Shaping a nanobody against a universal stress protein

The nanobody covers a mostly helical surface of a universal stress protein from Pseudomonadota, where nonpolar side chains and a tyrosine lie among charged residues and neighboring loops. All structures and binding effects described here come from computation, and none has been measured.

Target sequence: MKILLAVDGSKAAQAATKLAAQMAKALAAPPTLVLMHSDAPLMRRVAAELGLDATRKYHEGNSNLALKPSRAVLKRAGVAFEEKTTVGDPAESITKAAKAGKFDLVIMGSHGRTALSSVLLGSVANKVLSQSTVPVLVVR

Starting nanobody: QVQLVESGGGLVQPGRSLRLSCAASGYDSIIVLMAWYRQAPGKQRELVASIFRDGSANYADSVKGRFTISRDNGKNTVYLQMNSLKPEDTAVYYCNVIAQDYWGQGTQVTVSS

Structure prediction before any mutation:
């Protein structure tokens, strides 16, 4: 079984990570778990002003911050995982990665870092659900 | 809510110095990259300097050796020490959190005899 766990450092993403760890430990055979973050691209003008090296460092910094809480959860649970980072629209990147990697399941939080708790479902989760041909588990 | 408040501008003679400050508030996460921009009358806003959380800084060629960017990560505050000011440095100076389209009111710097 191959699971794509998409995270952004939010509380909901941490909840999704905890559920993924529980599932990995409950399965008879350990799943292949890929921990993924997609950082939204900079506007072309902003990237040009920064230059290539600074733009790369910026995206790496964002991804490391987003992945850090989920790494800690998975390591503490003793769950093996691979990492994947991309720069691109998060919903498109998640959907494309799930299909291209022949994943059986996508796990993600219901809300991102900027989503208000009063909203039923964040924009990325909404778009992934509408676009994905792979089953999606959204964690509250 | 996110706010950027610039201060420290003023009218100074050529060759003098100013220190600009900008406090970023309303952020509940770490700011990876902070920057100073400036906009002179009739010109587009241009990047002056940027600084990563680890202190790595980059400068526009026109200000290298004269300006120094620094930051206080604990206060989410960015500074611009502007030495050897020239009339061409006259502009409204803005701080910015890179990749966010939030702009404060800016602080006017005028370098004139």
């Amino acid at each position: 079984m191959k699971i794509l766990l998409a995270v952004d450092g939010s509380k909901a993403a941490q909840a999704a990570t905890k559920l993924a760890a529980q599932m990995a430990k409950a399965l008879a055979a350990p799943p292949t778990l890929v921990l993924m973050h997609s950082d939204a691209p900079l506007m072309r003008r902003v990237a040009a002003e920064l230059g290539l090296d600074a733009t790369r460092k910026y995206h790496e910094g964002n991804s490391n911050l987003a992945l850090k809480p989920s790494r800690a959860v998975l390591k503490r649970a003793g769950v093996a995982f691979e990492e994947k980072t991309t720069v691109g629209d998060p919903a498109e990147s998640i959907t494309k990665a799930a299909k291209a990697g022949k994943f059986d399941l996508v796990i993600m939080g219901s809300h991102g870092r900027t989503a208000l708790s009063s909203v039923l479902l964040g924009s990325v989760a909404n778009k992934v659900l509408s676009q994905s041909t792979v089953p999606v588990l959204v964690v509250r | 809510q996110v706010q950027l408040v610039e201060s420290g501008g003023g009218l100074v003679q050529p060759g003098r110095s100013l220190r600009l400050s900008c406090a970023a508030s309303g952020y509940d996460s770490i700011i990876v990259l902070m920057a100073w921009y400036r906009q002179a009358p009739g010109k587009q806003r241009e990047l002056v300097a940027s600084i990563f959380r680890d202190g790595s800084a980059n400068y526009a060629d026109s200000v290298k050796g004269r300006f120094t960017i620094s930051r206080d990560n604990g206060k989410n505050t960015v500074y611009l020490q502007m030495n050897s000011l020239k009339p061409e440095d006259t502009a409204v100076y803005y701080c910015n959190v890179i990749a966010q389209d939030y702009w404060g009111q800016g602080t006017q710097v005028t370098v004139s005899s």

Numbering is sequential along each chain, rather than by an antibody scheme. Residues belong to the nanobody unless labelled as the target's. Each variant is compared with the parent sequence, the best design up to that point.

1. Q: What does the mutation I98->Y in CDR3 do? A: It gives a predicted loss. I98 lightly contacts target L42, V46, L50 and Y58, whereas the variant cannot be placed reliably on the target. Tyrosine may be too bulky or polar for this largely nonpolar patch.

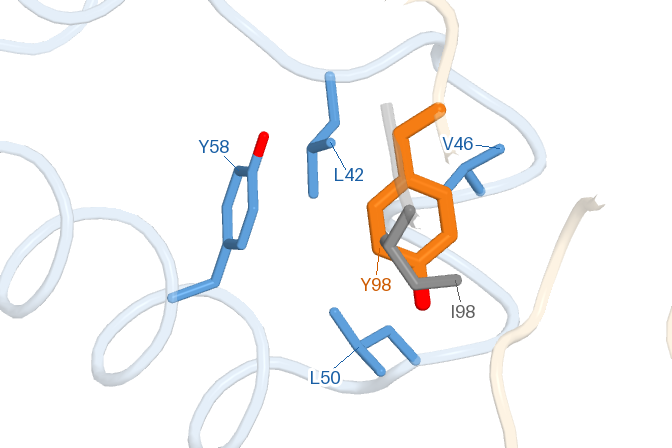
I98->Y near target L42, V46, L50 and Y58, with the old side chain gray, the new one orange and target residues blue. Only one of the repeated predictions is pictured each time, with dashes for its possible hydrogen bonds; a bond that most other predictions lack is treated as absent in the text.

2. Q: How does S29->Y in CDR1 fare? A: It is predicted to bind more tightly and becomes the parent sequence. Serine hydrogen-bonds to target R113, while tyrosine rests against that loop residue. A broad ring plausibly offers the arginine more surface than a small hydroxyl does.

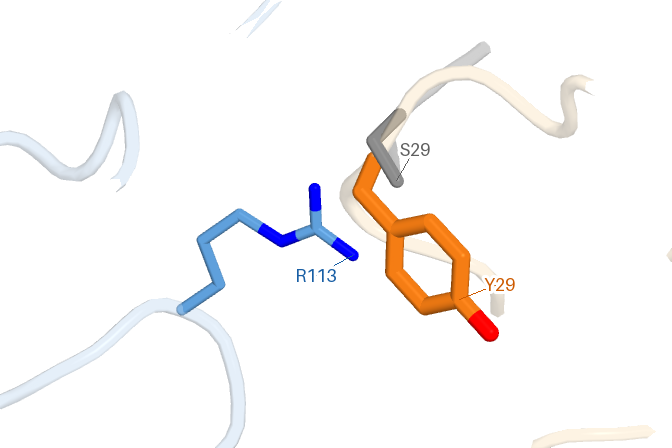
S29->Y beside target R113.

3. Q: What follows from Y29->S, A57->P and I98->V together? A: A weaker binder is expected. Position 29 keeps only a glancing contact with target R113, and position 57 in CDR2 has no lasting contact before or after. Valine, like isoleucine, lies against target Y58. Losing the ring is a likely cause, given variant 2, though the other mutations may contribute.

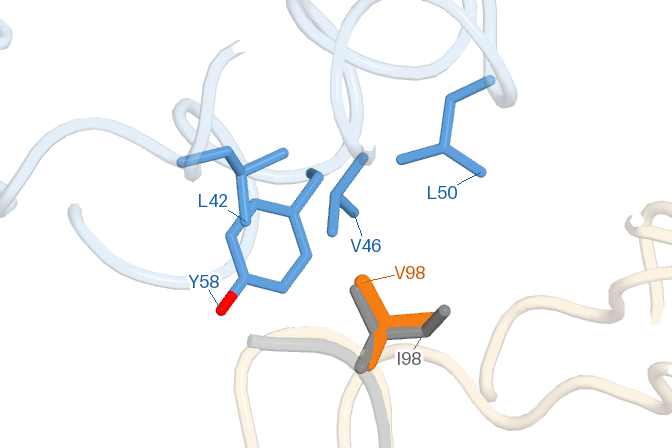
I98->V among target L42, V46, L50 and Y58.

4. Q: What about Y29->K with F52->I and N58->R in CDR2? A: The predicted loss is large, and no reliable binding arrangement emerges. In the parent sequence, Y29 meets target R113, F52 covers target A54, K57 and Y58, and N58 grazes target A54. Removing two rings could hurt, as could adding positive charges near target R113 and K57.

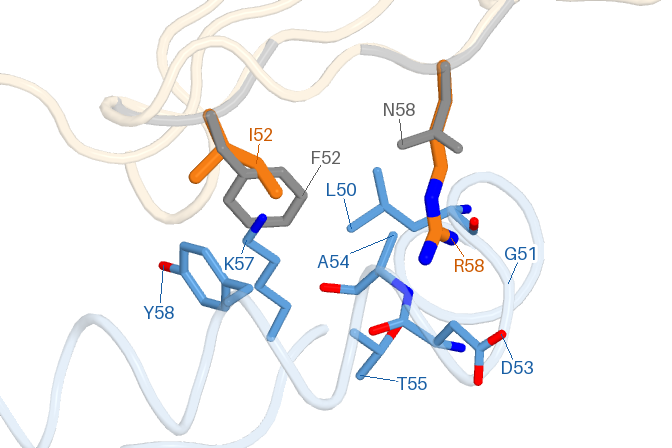
F52->I and N58->R, overlaid on the parent sequence's pose, with target L50, G51, D53, A54, T55, K57 and Y58.

5. Q: How do Y29->R and the CDR3 mutation A99->L affect binding? A: They are predicted to impair it severely, leaving the binding geometry uncertain. Arginine replaces the ring on target R113 with a like charge. Leucine adds bulk where alanine just reaches target L42 and Y58. Either repulsion or crowding could be responsible.

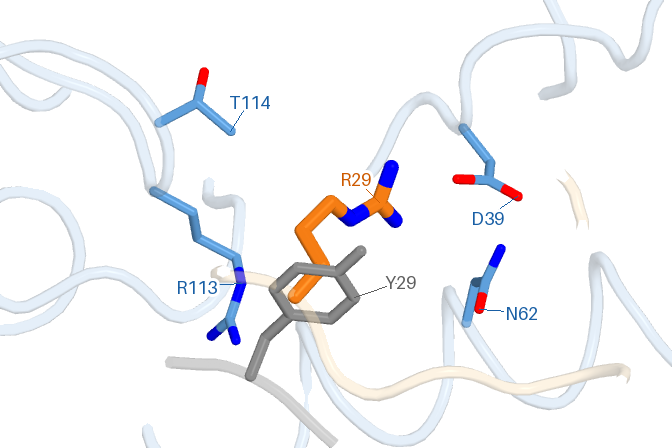
Y29->R with target D39, N62, R113 and T114.

6. Q: What happens with Y29->D, I30->L and N58->F? A: This variant is predicted to bind more weakly. D29 stays against target R113 and adds a salt bridge, L30 preserves the contact with target L65, and F58 sits more fully on target A54 than asparagine does. These contacts do not explain the loss.

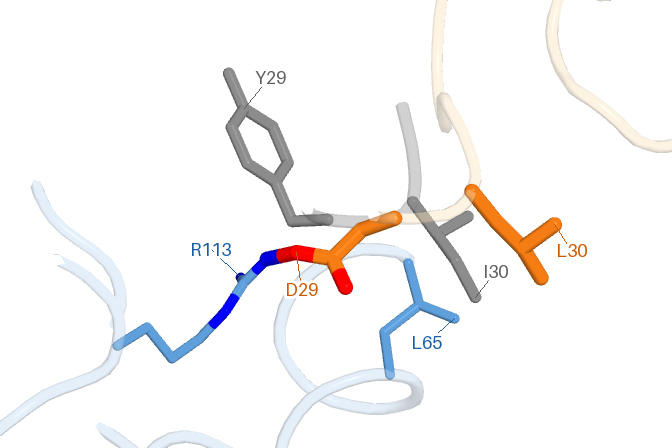
Y29->D and I30->L with target R113 and L65.

7. Q: What comes of D28->T, R53->Y and N58->L? A: The result is a predicted gain, and all three enter the parent sequence. Position 28 still grazes target R113, position 53 still lacks a stable contact, and L58 adds a light touch on target L50 to that on target A54. The extra nonpolar contact may help, but none of the three mutations is tested alone.

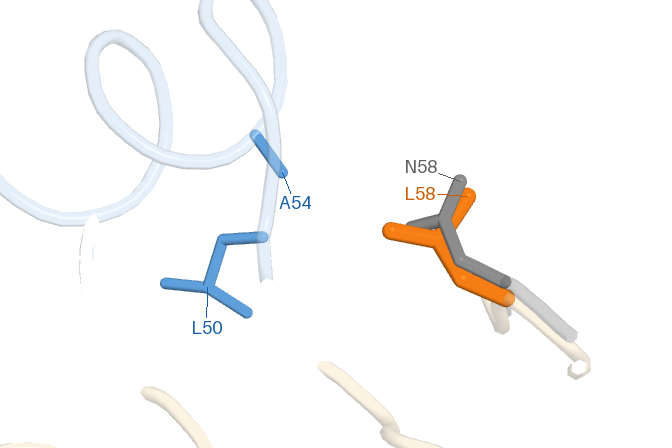
N58->L near target L50 and A54.

8. Q: What does D54->N in CDR2 do? A: It is expected to make a much weaker binder. The salt bridge to target K57 disappears, as does the hydrogen bond from S56 to that lysine, although Y29 gains contact with target T114. Since asparagine is about the size of aspartate, the negative charge appears to be what matters.

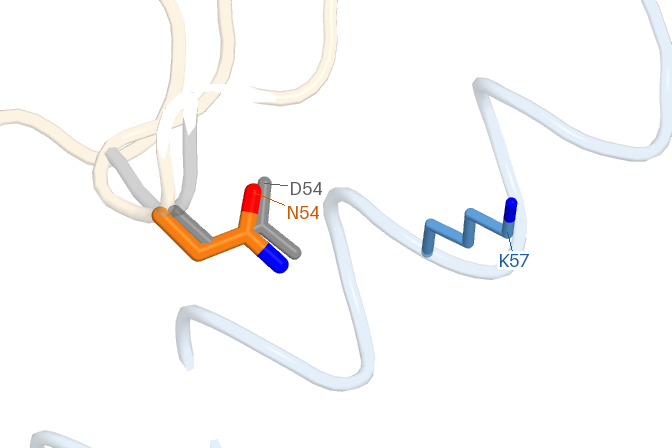
D54->N beside target K57.

9. Q: How do L33->F, F52->Y and Y53->Q fare together? A: They bring a large predicted loss, with no dependable model of the complex. In the parent sequence, L33 in CDR1 sits against target L50 and Y58, F52 against target A54, K57 and Y58, and Y53 has no regular partner. Enlarging two side chains around target Y58 may crowd it.

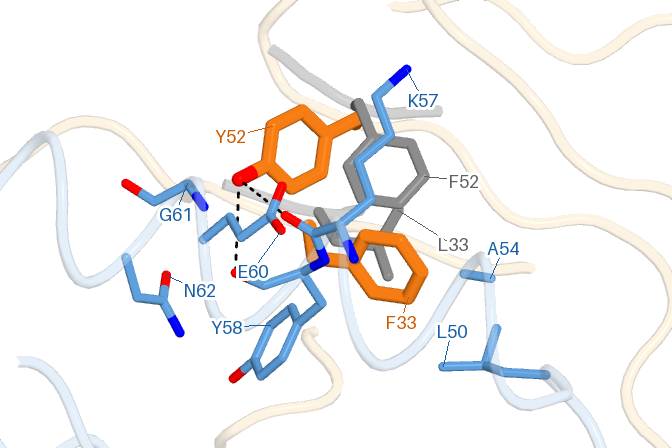
F52->Y and L33->F with target L50, A54, K57, Y58, E60, G61 and N62.

10. Q: What about V32->T with D54->G? A: The pair is predicted to bind far more weakly. T32 in CDR1 keeps valine's contacts with target Y58, G61 and N62 and adds a hydrogen bond to the last. However, positions 54 and 56 both release target K57, as in variant 8, which makes this the likely cause.

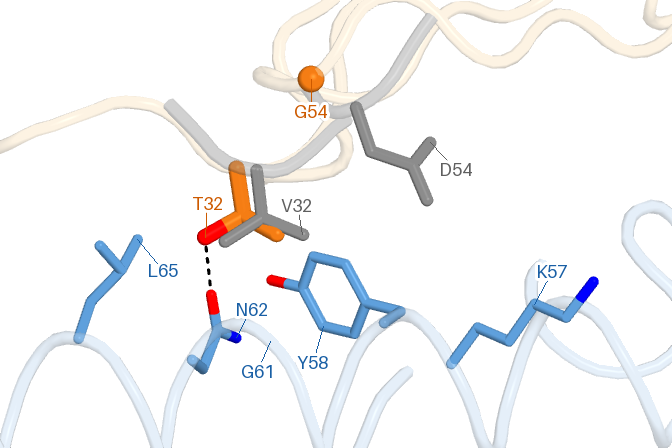
V32->T and D54->G with target K57, Y58, G61, N62 and L65.

11. Q: What follows from S56->T and A99->G? A: The predicted gain is large, and both join the parent sequence. T56 trades serine's hydrogen bond to target K57 for a faint contact, while G99, like alanine, skims target L42 and Y58. Next door, I98 now settles against target L42 and V46. Glycine may let CDR3 fit more closely, though the two mutations cannot be judged separately.

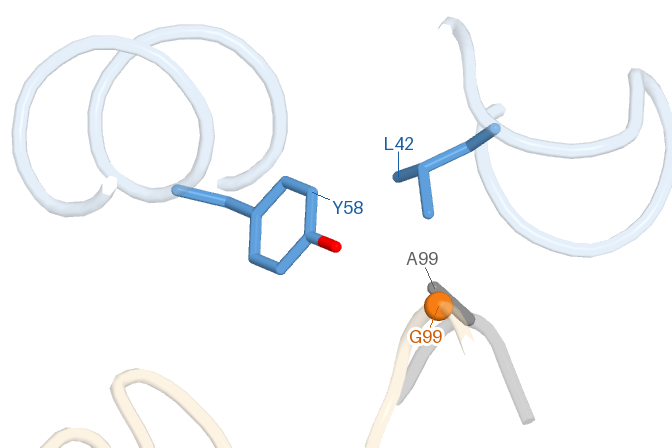
A99->G near target L42 and Y58.

12. Q: What does L33->F do alone? A: It is predicted to impair binding greatly. Phenylalanine meets target L50 and Y58 just as leucine does, but I98 loses its contact with target V46. The larger ring may disturb the fit of its neighbors.

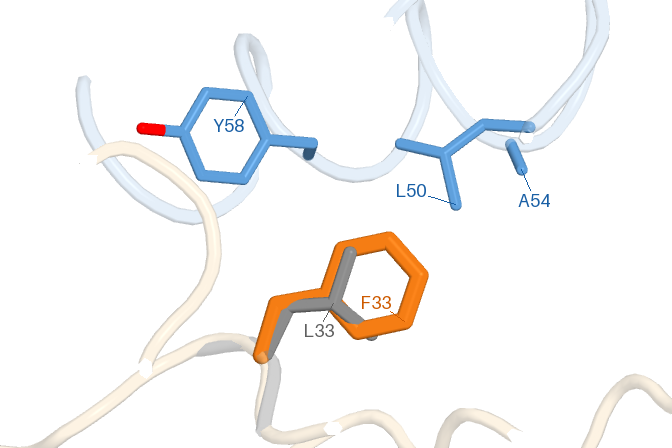
L33->F with target L50, A54 and Y58.

13. Q: How does a variant with Y29->E, I30->M and L33->Y compare? A: A much weaker binder is expected. E29 forms a salt bridge with target R113 but gives up target T114, and M30 loosens the contact with target L65. Y33 reaches target A54 as well as L50 and Y58, while I98 loses target L42. As in variant 12, a ring at position 33 may displace I98.

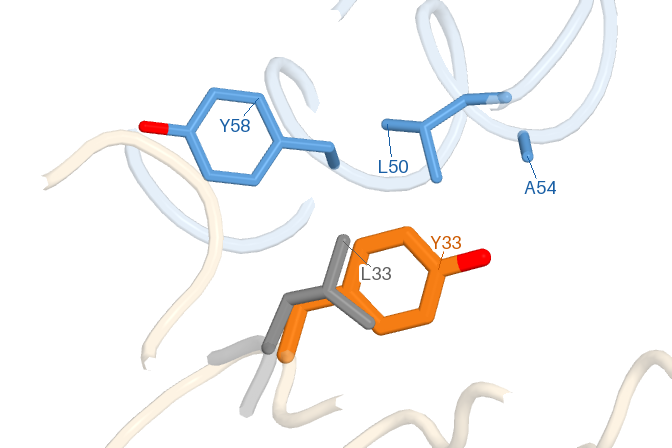
L33->Y with target L50, A54 and Y58.

14. Q: What happens with Y29->W? A: Predicted binding is essentially unchanged, and the parent sequence keeps tyrosine. Both rings lie against target R113 and T114, which suggests that either supplies enough aromatic surface.

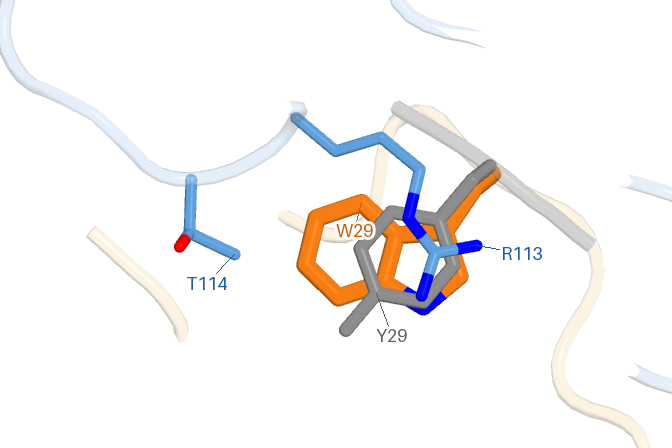
Y29->W beside target R113 and T114.

15. Q: What comes of T28->I, Y29->S and L58->S? A: Together they give a predicted loss. All three positions disengage: 28 from its light touch on target R113, 29 from target R113 and T114, and 58 from its slight contacts with target L50 and A54. Variant 2 suggests that the missing ring accounts for at least part of this.

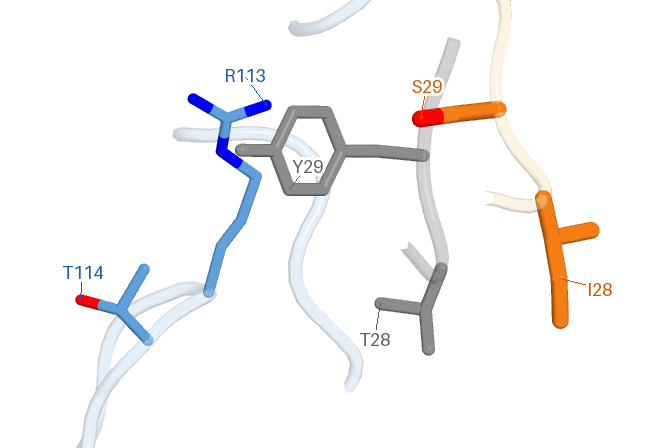
Y29->S and T28->I with target R113 and T114.

16. Q: How does F52->H fare? A: It is predicted to bind more weakly. Histidine stays on target K57 and hydrogen-bonds to its backbone, but loses phenylalanine's contacts with target A54 and Y58. L58 leans more firmly on target L50. Broad nonpolar coverage seems to be worth more here than the new polar bond.

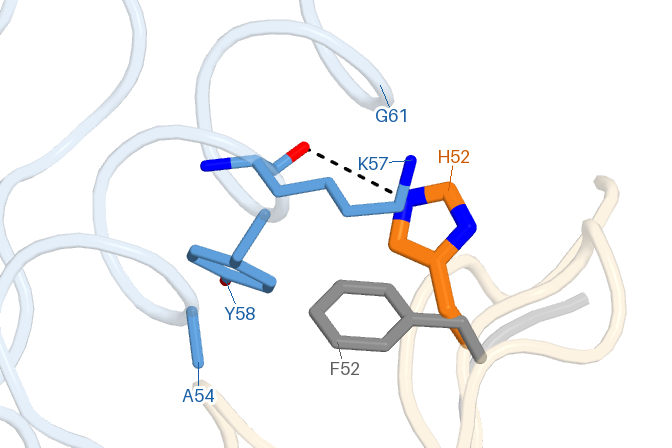
F52->H with target A54, K57, Y58 and G61.

The best design overall is variant 11, which is predicted to bind far more tightly than the starting nanobody. It carries D28->T, S29->Y, R53->Y, S56->T, N58->L and A99->G.

Final nanobody: QVQLVESGGGLVQPGRSLRLSCAASGYTYIIVLMAWYRQAPGKQRELVASIFYDGTALYADSVKGRFTISRDNGKNTVYLQMNSLKPEDTAVYYCNVIGQDYWGQGTQVTVSS

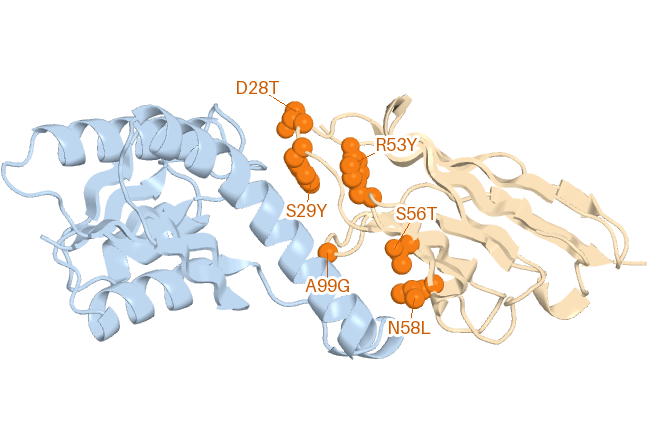
The final complex, with the target pale blue, the nanobody pale orange and side chains that differ from the start as orange spheres.

In this confidently modelled interface, V32, L33, F52 and I98 surround target Y58. Farther out, I30 meets target L65, framework residues Y37 and L47 engage target E49, and Q44 hydrogen-bonds to target R45.

The predictions favor a negatively charged aspartate at 54 for target K57, tyrosine or tryptophan at 29 for target R113 and T114, and a nonpolar core of leucine at 33, phenylalanine at 52 and isoleucine at 98. They also favor T56 with G99, and T28 with Y53 and L58, though only as groups. They disfavor neutralizing position 54, placing rings at 33, and using histidine at 52 or tyrosine at 98. On this surface, an added hydrogen bond or salt bridge is no assurance of a predicted gain.